The starting design is a nanobody against NirD, the small subunit of nitrite reductase from Microbulbifer.

Target sequence: MSEVAITRAEWLQVCKRSDLVANSGVCALVGDRQIALFFLPDQEPQLYAIDNWDPIANAGVIGRGIVAEIDGELTVASPLYKQHYRLTDGQCLEEEDIKLDSFPVAFEGDDVLIQVDQ

Starting nanobody: EVQLVESGGGLVQPGGSLTLSCAASGSDINGYRMAWYRQAPGKKRELVAEISLRGSTNYMDSVKGRFTISRDNAKNSVYLQMNSLRAEDTAVYYCAARNAQYPDPEFDHWGQGTLVTVSS

The two are predicted to dock like this:
């Protein structure tokens, strides 16, 4: 066992595979963080996780957004102000200075896992 | 895409020990399920041990208590510690991986294998 304080992200279960909705977002709570999960079964990779908080709208709404492809990029359109966030890294396409946190995601059996920094 | 290279195989006497290593490159194994398989001449390839993203392990019955799978994500490597080796453990051992972003559990990345011979 390491004596060093935990500095690595752990894989945490956030929901079951059956909670995912194809081609749509669902919101998961990890500690105090709301995370928007997107399951896109026809894409590679199929899972994406970004922060649910929309700093432009000042609201936790990203998981309710509509997935869209803009100039070859998979994005989600914010439901309130319609700006687009890239699913792979959270970059806002309309505002260079705005980027949502993005998170590794995975399946383990029926579990859906996310890594978040501690 | 992940590439896997096994090492550490060799000739060992019954009751002896070996440590197999699987070095991964091309991708970080952090998000991969990892496993060891083996294949003896004339037999089907069989699962020996697997380790999940969260470190949960599963072993075939005949190796429980003798073999230990582990992963070191910082070194991008997977290990199989084999103790109390028997003649029946003679086989080519393969490292296998599956990107866990896909829900299908089937392992689809394979190394070339390393030979373990247990012989008096």

Numbering runs sequentially along each chain, not by an antibody scheme. All structures and binding outcomes here are computed, and none has been measured.

In CDR1, N30 hydrogen-bonds to target W11 and Q115. In CDR2, S52, L53 and R54 converge on target E108, with L53 also resting on target W11 and L113, and R54 forming salt bridges to target E108 and D111. CDR3 residues 100 to 103 lie along the target's E44 to Q46 loop and reach its R17 and F107.

Trial 1 is G31I/P103T, and the predicted effect is stronger binding. I31 covers target W11, which glycine only grazed. T103 gives up a backbone hydrogen bond to target R17, but sits against target R17, F39 and F107 and hydrogen-bonds to target Q46. Binder Q101 also gains bonds to the target backbone at Q46 and V105. Added nonpolar contact and the backbone NH freed by removing proline could both help. This becomes the current lead.

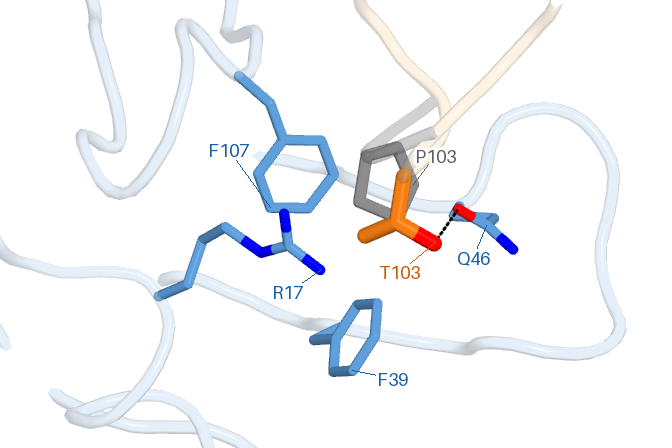
P103T beside target R17, F39, Q46 and F107, with the old side chain gray, the new one orange and target residues blue. Only one of the repeated predictions is pictured each time, with dashes for its possible hydrogen bonds; a bond that most other predictions lack is treated as absent in the text.

Trial 2, R33K/S52A/R54N/A100R, is predicted to be strongly unfavorable. No reliable binding mode emerges. Removing the S52 hydroxyl and R54 charge plausibly undoes the hold on target E108, though the other changes may contribute.

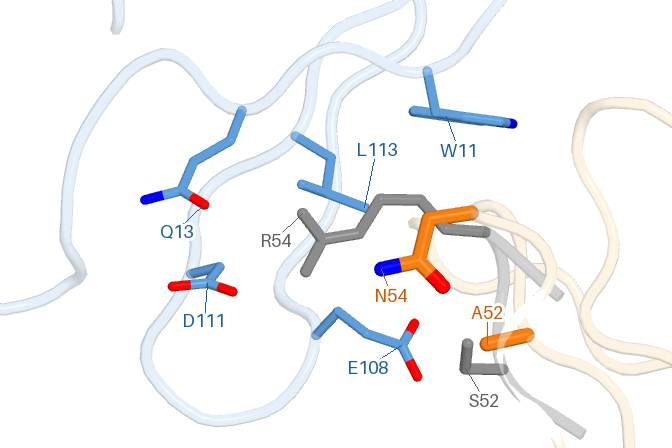
R54N and S52A near target E108, D111 and L113.

Trial 3 is I31T/R33E/L53W/R54P, and honestly, it looks like a big step backward in the prediction. The nanobody cannot be placed with confidence. Proline removes the charge R54 offered target E108 and D111 and constrains the loop backbone, making it one suspect.

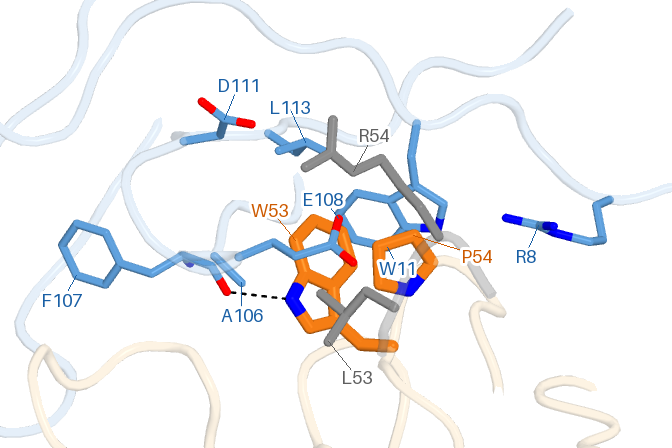
L53W and R54P near target W11, E108, D111 and L113.

Trial 4 is Y102W/T103P, and the expected effect is weaker binding. W102 keeps target E44 and P45 but loses target Q46. P103 touches that glutamine without hydrogen-bonding and leaves target R17, F39 and F107, while binder Q101 loses its backbone bond to target Q46. This fits proline being a poor match, although W102 may share the blame.

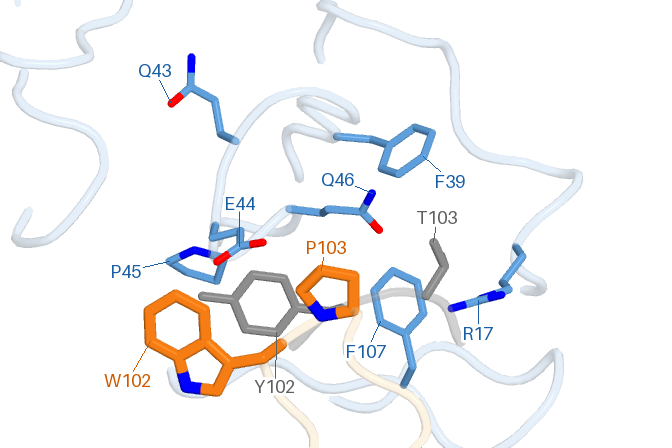
T103P and Y102W near target R17, E44, P45, Q46 and F107.

Trial 5, R54K/Q101I, is computed to be unfavorable. K54 retains only target L113, losing both salt bridges despite its charge, perhaps because lysine lacks arginine's broad hydrogen-bonding head. I101 touches target P45 and P104 but drops the bonds to target Q46 and V105. The nanobody shifts, gaining some hydrogen bonds while its N30 leaves target W11 and its A100 unpairs from target F107.

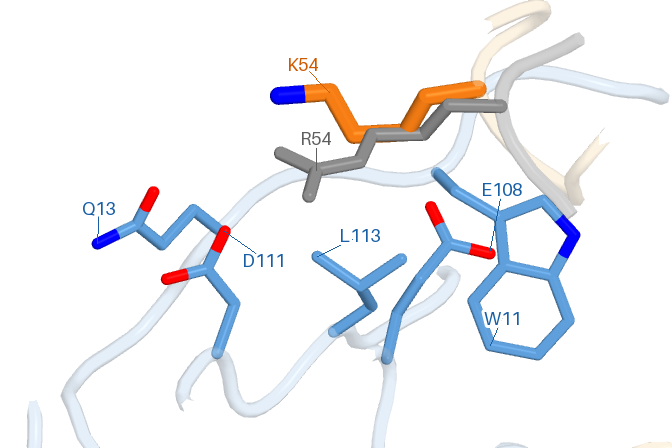
R54K near target E108, D111 and L113.

Trial 6 is L53E/D104G, and frankly, the modelled mutant looks much worse. Its placement is uncertain. Binder D104 had no lasting contact, so I suspect the carboxylate at 53, which replaces a leucine lying on target W11 and L113, close to acidic target E108.

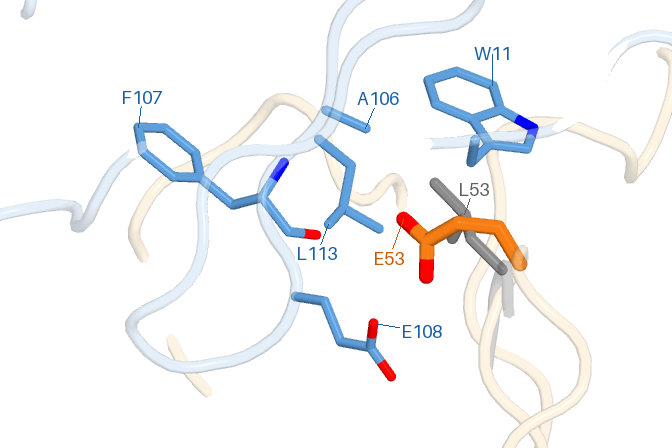
L53E near target W11, E108 and L113.

Trial 7 is L53V/R54I/Y102E/D104E, and binding is predicted to weaken. V53 and I54 both touch target W11, but contact with target L113 and the R54 salt bridges are gone, and E102 brings negative charge near target E44. Binder N30 also leaves target W11. A new salt bridge from binder R33 to target E108 apparently cannot compensate.

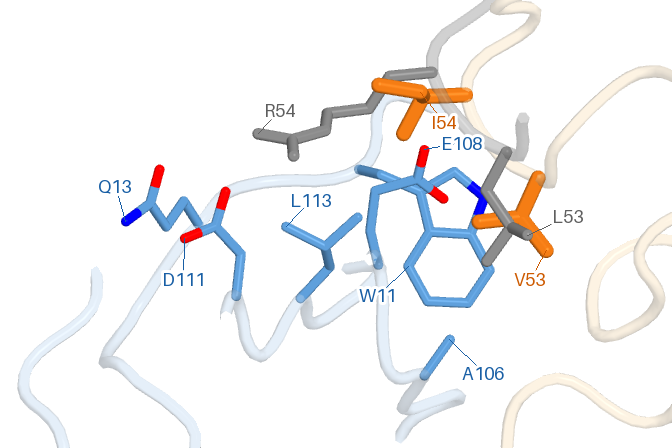
R54I and L53V near target W11, E108, D111 and L113.

Trial 8, D28S/S52T, comes out favorable in the prediction. T52 keeps serine's hydrogen bond and contact with target E108, position 28 stays off the interface, and binder N30 actually loses its hydrogen bonds to target W11. The contacts don't explain the gain, but both changes enter the current lead.

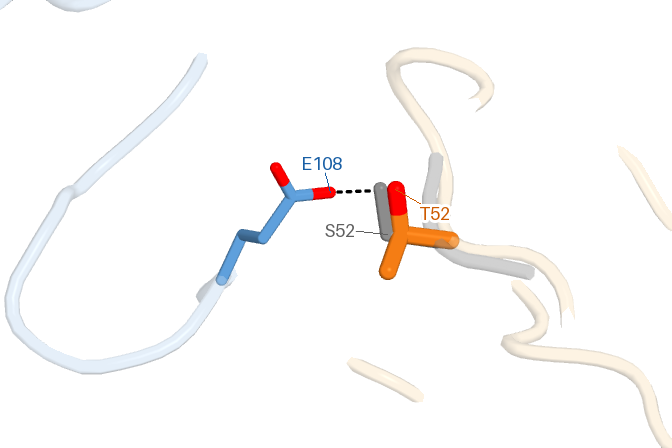
S52T beside target E108.

Trial 9 is N30F/I31L/R54W/Y102F, which honestly looks like a major predicted setback. There is no dependable complex to inspect. The aromatics at 30 and 54 remove polar partners of target Q115, E108 and D111, which may be the cost.

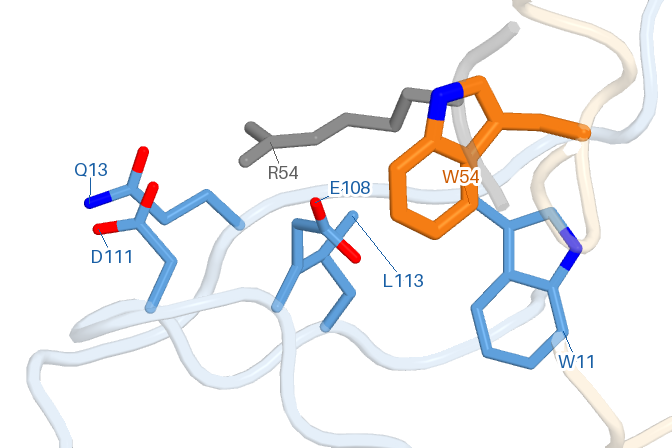
R54W near target W11, E108, D111 and L113.

Trial 10 is N30S/T52G, and the computed effect is much weaker binding. S30 has only a backbone bond to target W11 and misses target Q115. G52 scarcely reaches target E108, and binder R54 loses its backbone bond and packing there, although binder R33 gains a salt bridge to it. Binder Q101 also unpairs from target Q46. Glycine may loosen CDR2 as well as removing a hydroxyl.

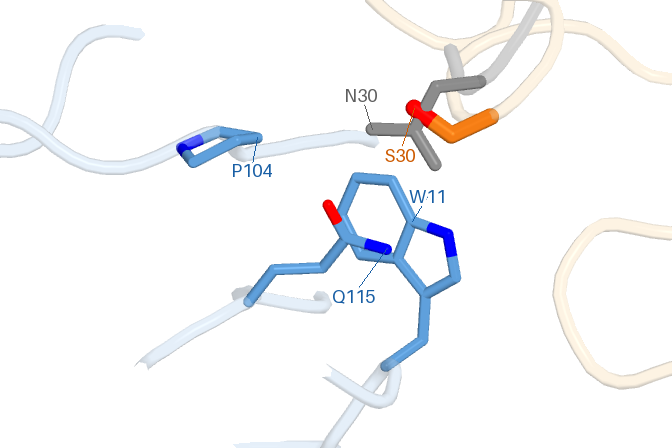
N30S near target W11, P104 and Q115.

Trial 11, L53R/Y102L, is modelled as very unfavorable. No convincing docked arrangement results. Arginine probably suits the nonpolar target W11/L113 patch poorly, and leucine may cover the target's E44 to Q46 loop less well than tyrosine.

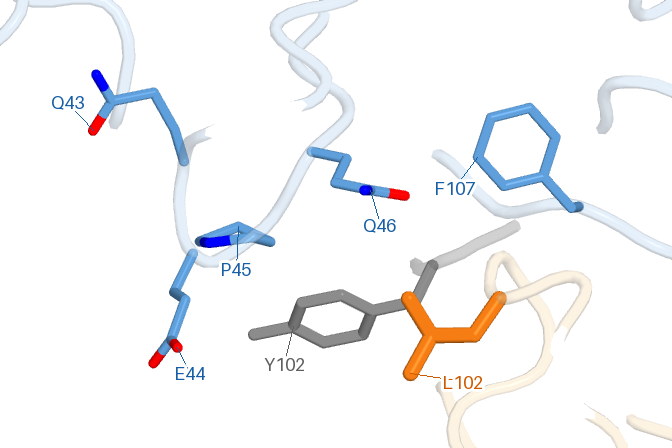
Y102L, laid onto the earlier design's pose, near target E44, P45 and Q46.

Trial 12 is R33T/T57I/T103V/F107Y, and this mutant looks like a predicted improvement. V103 loses threonine's side-chain bond to target Q46 but keeps the backbone bond and the contacts with target R17, F39 and F107, so the hydroxyl seems dispensable. Binder D104 gains a salt bridge to target R17. Binder positions 33, 57 and 107 make no persistent contact before or after. No single change can be credited, and all four join the current lead.

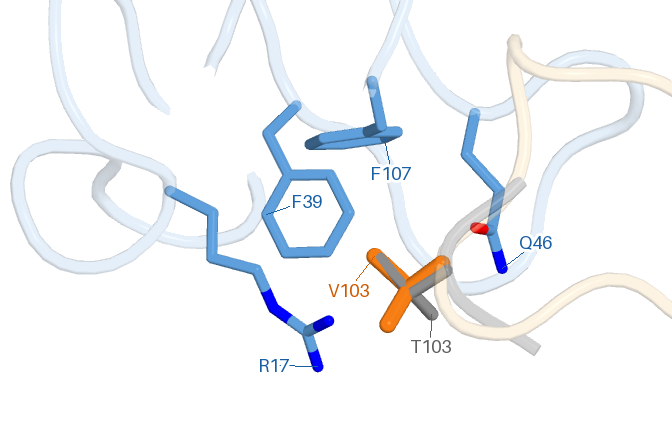
T103V near target R17, F39, Q46 and F107.

Trial 13 is T52R/L53W, and binding is expected to get far weaker. The model finds no trustworthy fit. Both side chains grow substantially and may crowd the close approach of CDR2 to target E108 and W11.

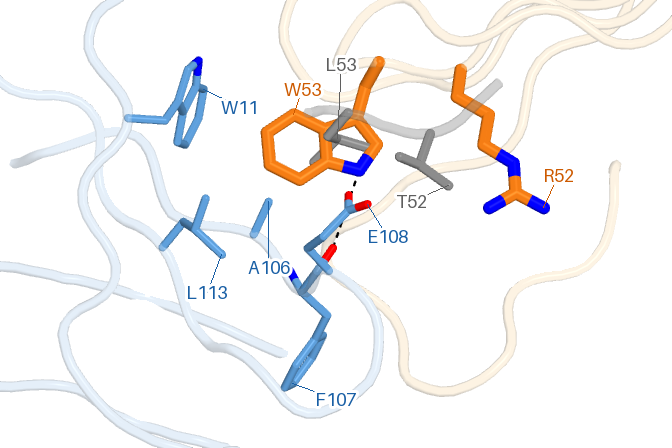
L53W and T52R near target W11, E108 and L113.

Trial 14, T52V/R54Q/A100V/Y102W, is computed to be highly unfavorable. The binding geometry is unresolved. As in trial 2, the hydroxyl and charge facing target E108 disappear together, and a larger residue at 100 might disturb backbone pairing with target F107.

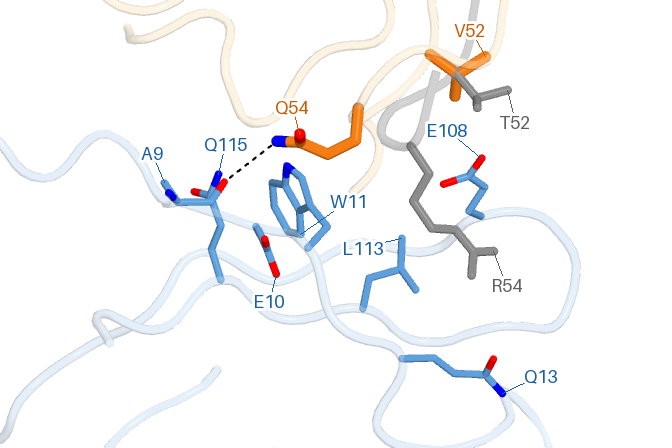
R54Q and T52V near target W11, E108 and L113.

Trial 15 is V103D/D104G, and honestly, it looks like a step backward in the model. D103 takes over the salt bridge to target R17 that position 104 gives up, but loses target F39. Moving the acid into a partly aromatic site seems a poor trade.

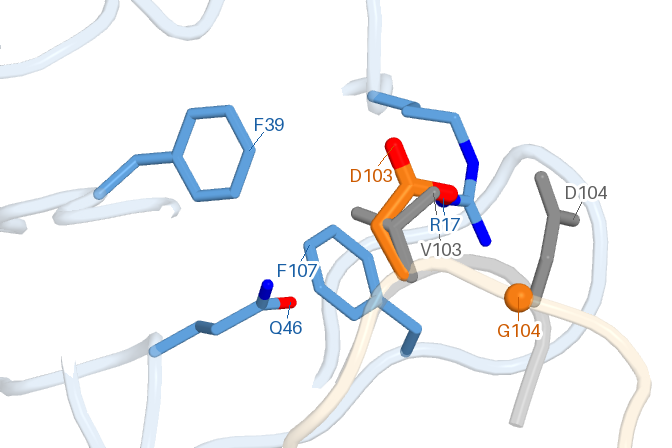
V103D and D104G near target R17, F39, Q46 and F107.

Trial 16 is I57T/V103N/D104L/D108S, and the predicted effect is much weaker binding. N103 hydrogen-bonds to target R17 but loses target F39, and L104 cannot form the salt bridge. Those losses plausibly outweigh the bonds binder N30 regains to target W11. Binder positions 57 and 108 remain without stable contacts.

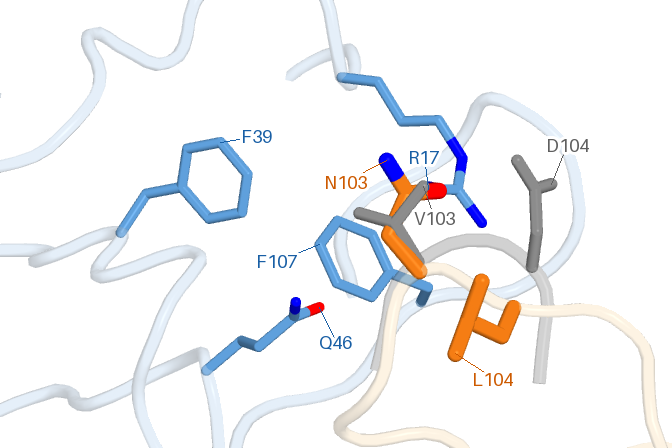
V103N and D104L near target R17, F39, Q46 and F107.

Trial 17, N30Y/I31L, is predicted to be unfavorable. Both positions still touch target W11. Y30 adds a backbone bond there and reaches target P104, but its hydrogen bond to target Q115 becomes simple contact. That loss or leucine's different shape could matter, though the contacts give no clear answer.

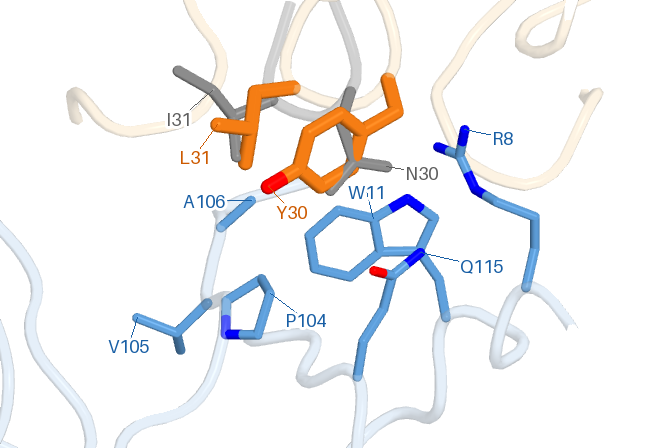
N30Y and I31L near target W11, P104 and Q115.

Trial 18 is T52N/D104Q, and frankly, the computed result looks worse. N52 still hydrogen-bonds to target E108, but binder R54 loses packing against target E108 and D111. Neutral Q104 gives up the salt bridge to target R17. Either loss could be responsible.

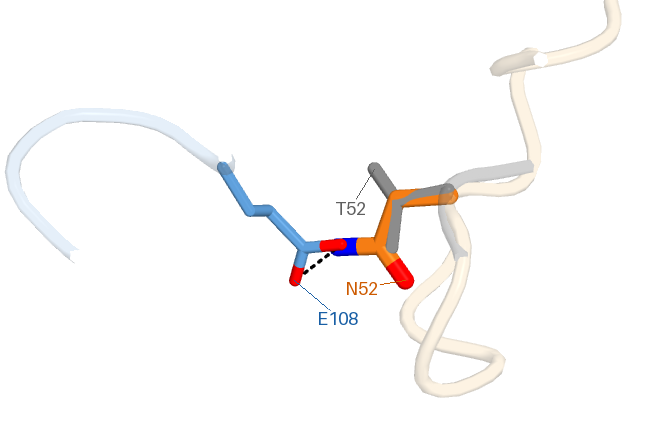
T52N beside target E108.

Trial 19 is L53T/R54E/Q101H/Y102A, and the expected effect is far weaker binding. No credible orientation is found. E54 would presumably repel target E108 and D111, while the smaller residues at 53 and 102 offer less packing surface.

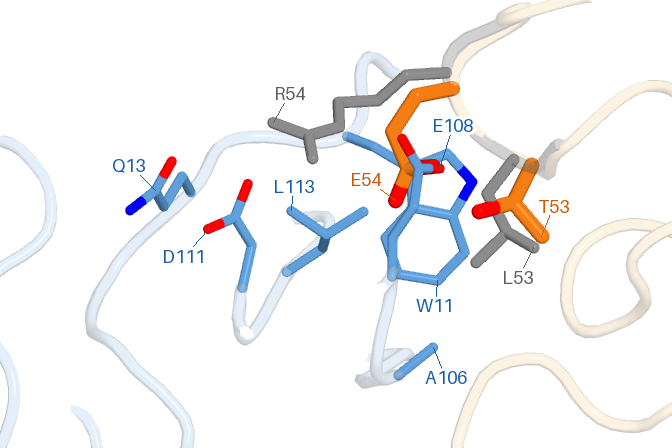
R54E and L53T, laid onto the earlier design's pose, near target W11, E108, D111 and L113.

The best design overall comes from trial 12. It carries D28S/G31I/R33T/S52T/T57I/P103V/F107Y, has a confidently modelled interface and is predicted to bind far better than the start.

Final nanobody: EVQLVESGGGLVQPGGSLTLSCAASGSSINIYTMAWYRQAPGKKRELVAEITLRGSINYMDSVKGRFTISRDNAKNSVYLQMNSLRAEDTAVYYCAARNAQYVDPEYDHWGQGTLVTVSS

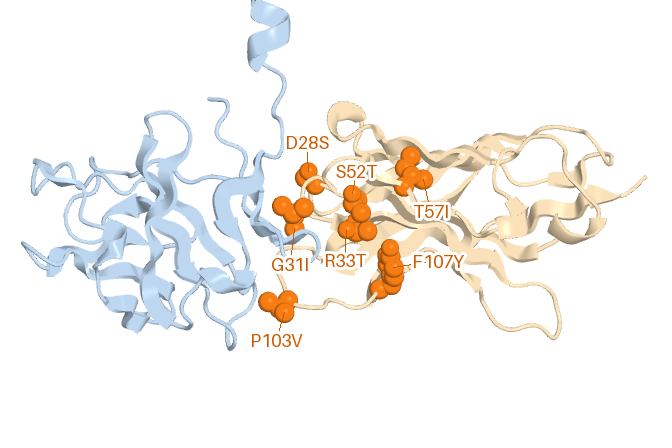
The final complex, with the target pale blue, the binder pale orange and side chains that differ from the start as orange spheres.

Since changes always came in groups, the preferences at single positions are inferences. In CDR1, the predictions favor N30 to hydrogen-bond with target Q115 and I31 to cover target W11. In CDR2, they favor a small hydroxyl residue at 52 for target E108, leucine at 53 for target W11 and L113, and arginine at 54 for target E108 and D111. Every variant that replaced L53 or R54 fared worse.

In CDR3, they favor A100 and Q101 bonding to the target backbone, Y102 along the target's E44 to Q46 loop, valine or threonine at 103 against target F39 and F107, and aspartate at 104 for target R17. They argue against charge or extra bulk at 53, losing the hydroxyl at 52 or the charges at 54 and 104, and placing proline, aspartate or asparagine at 103.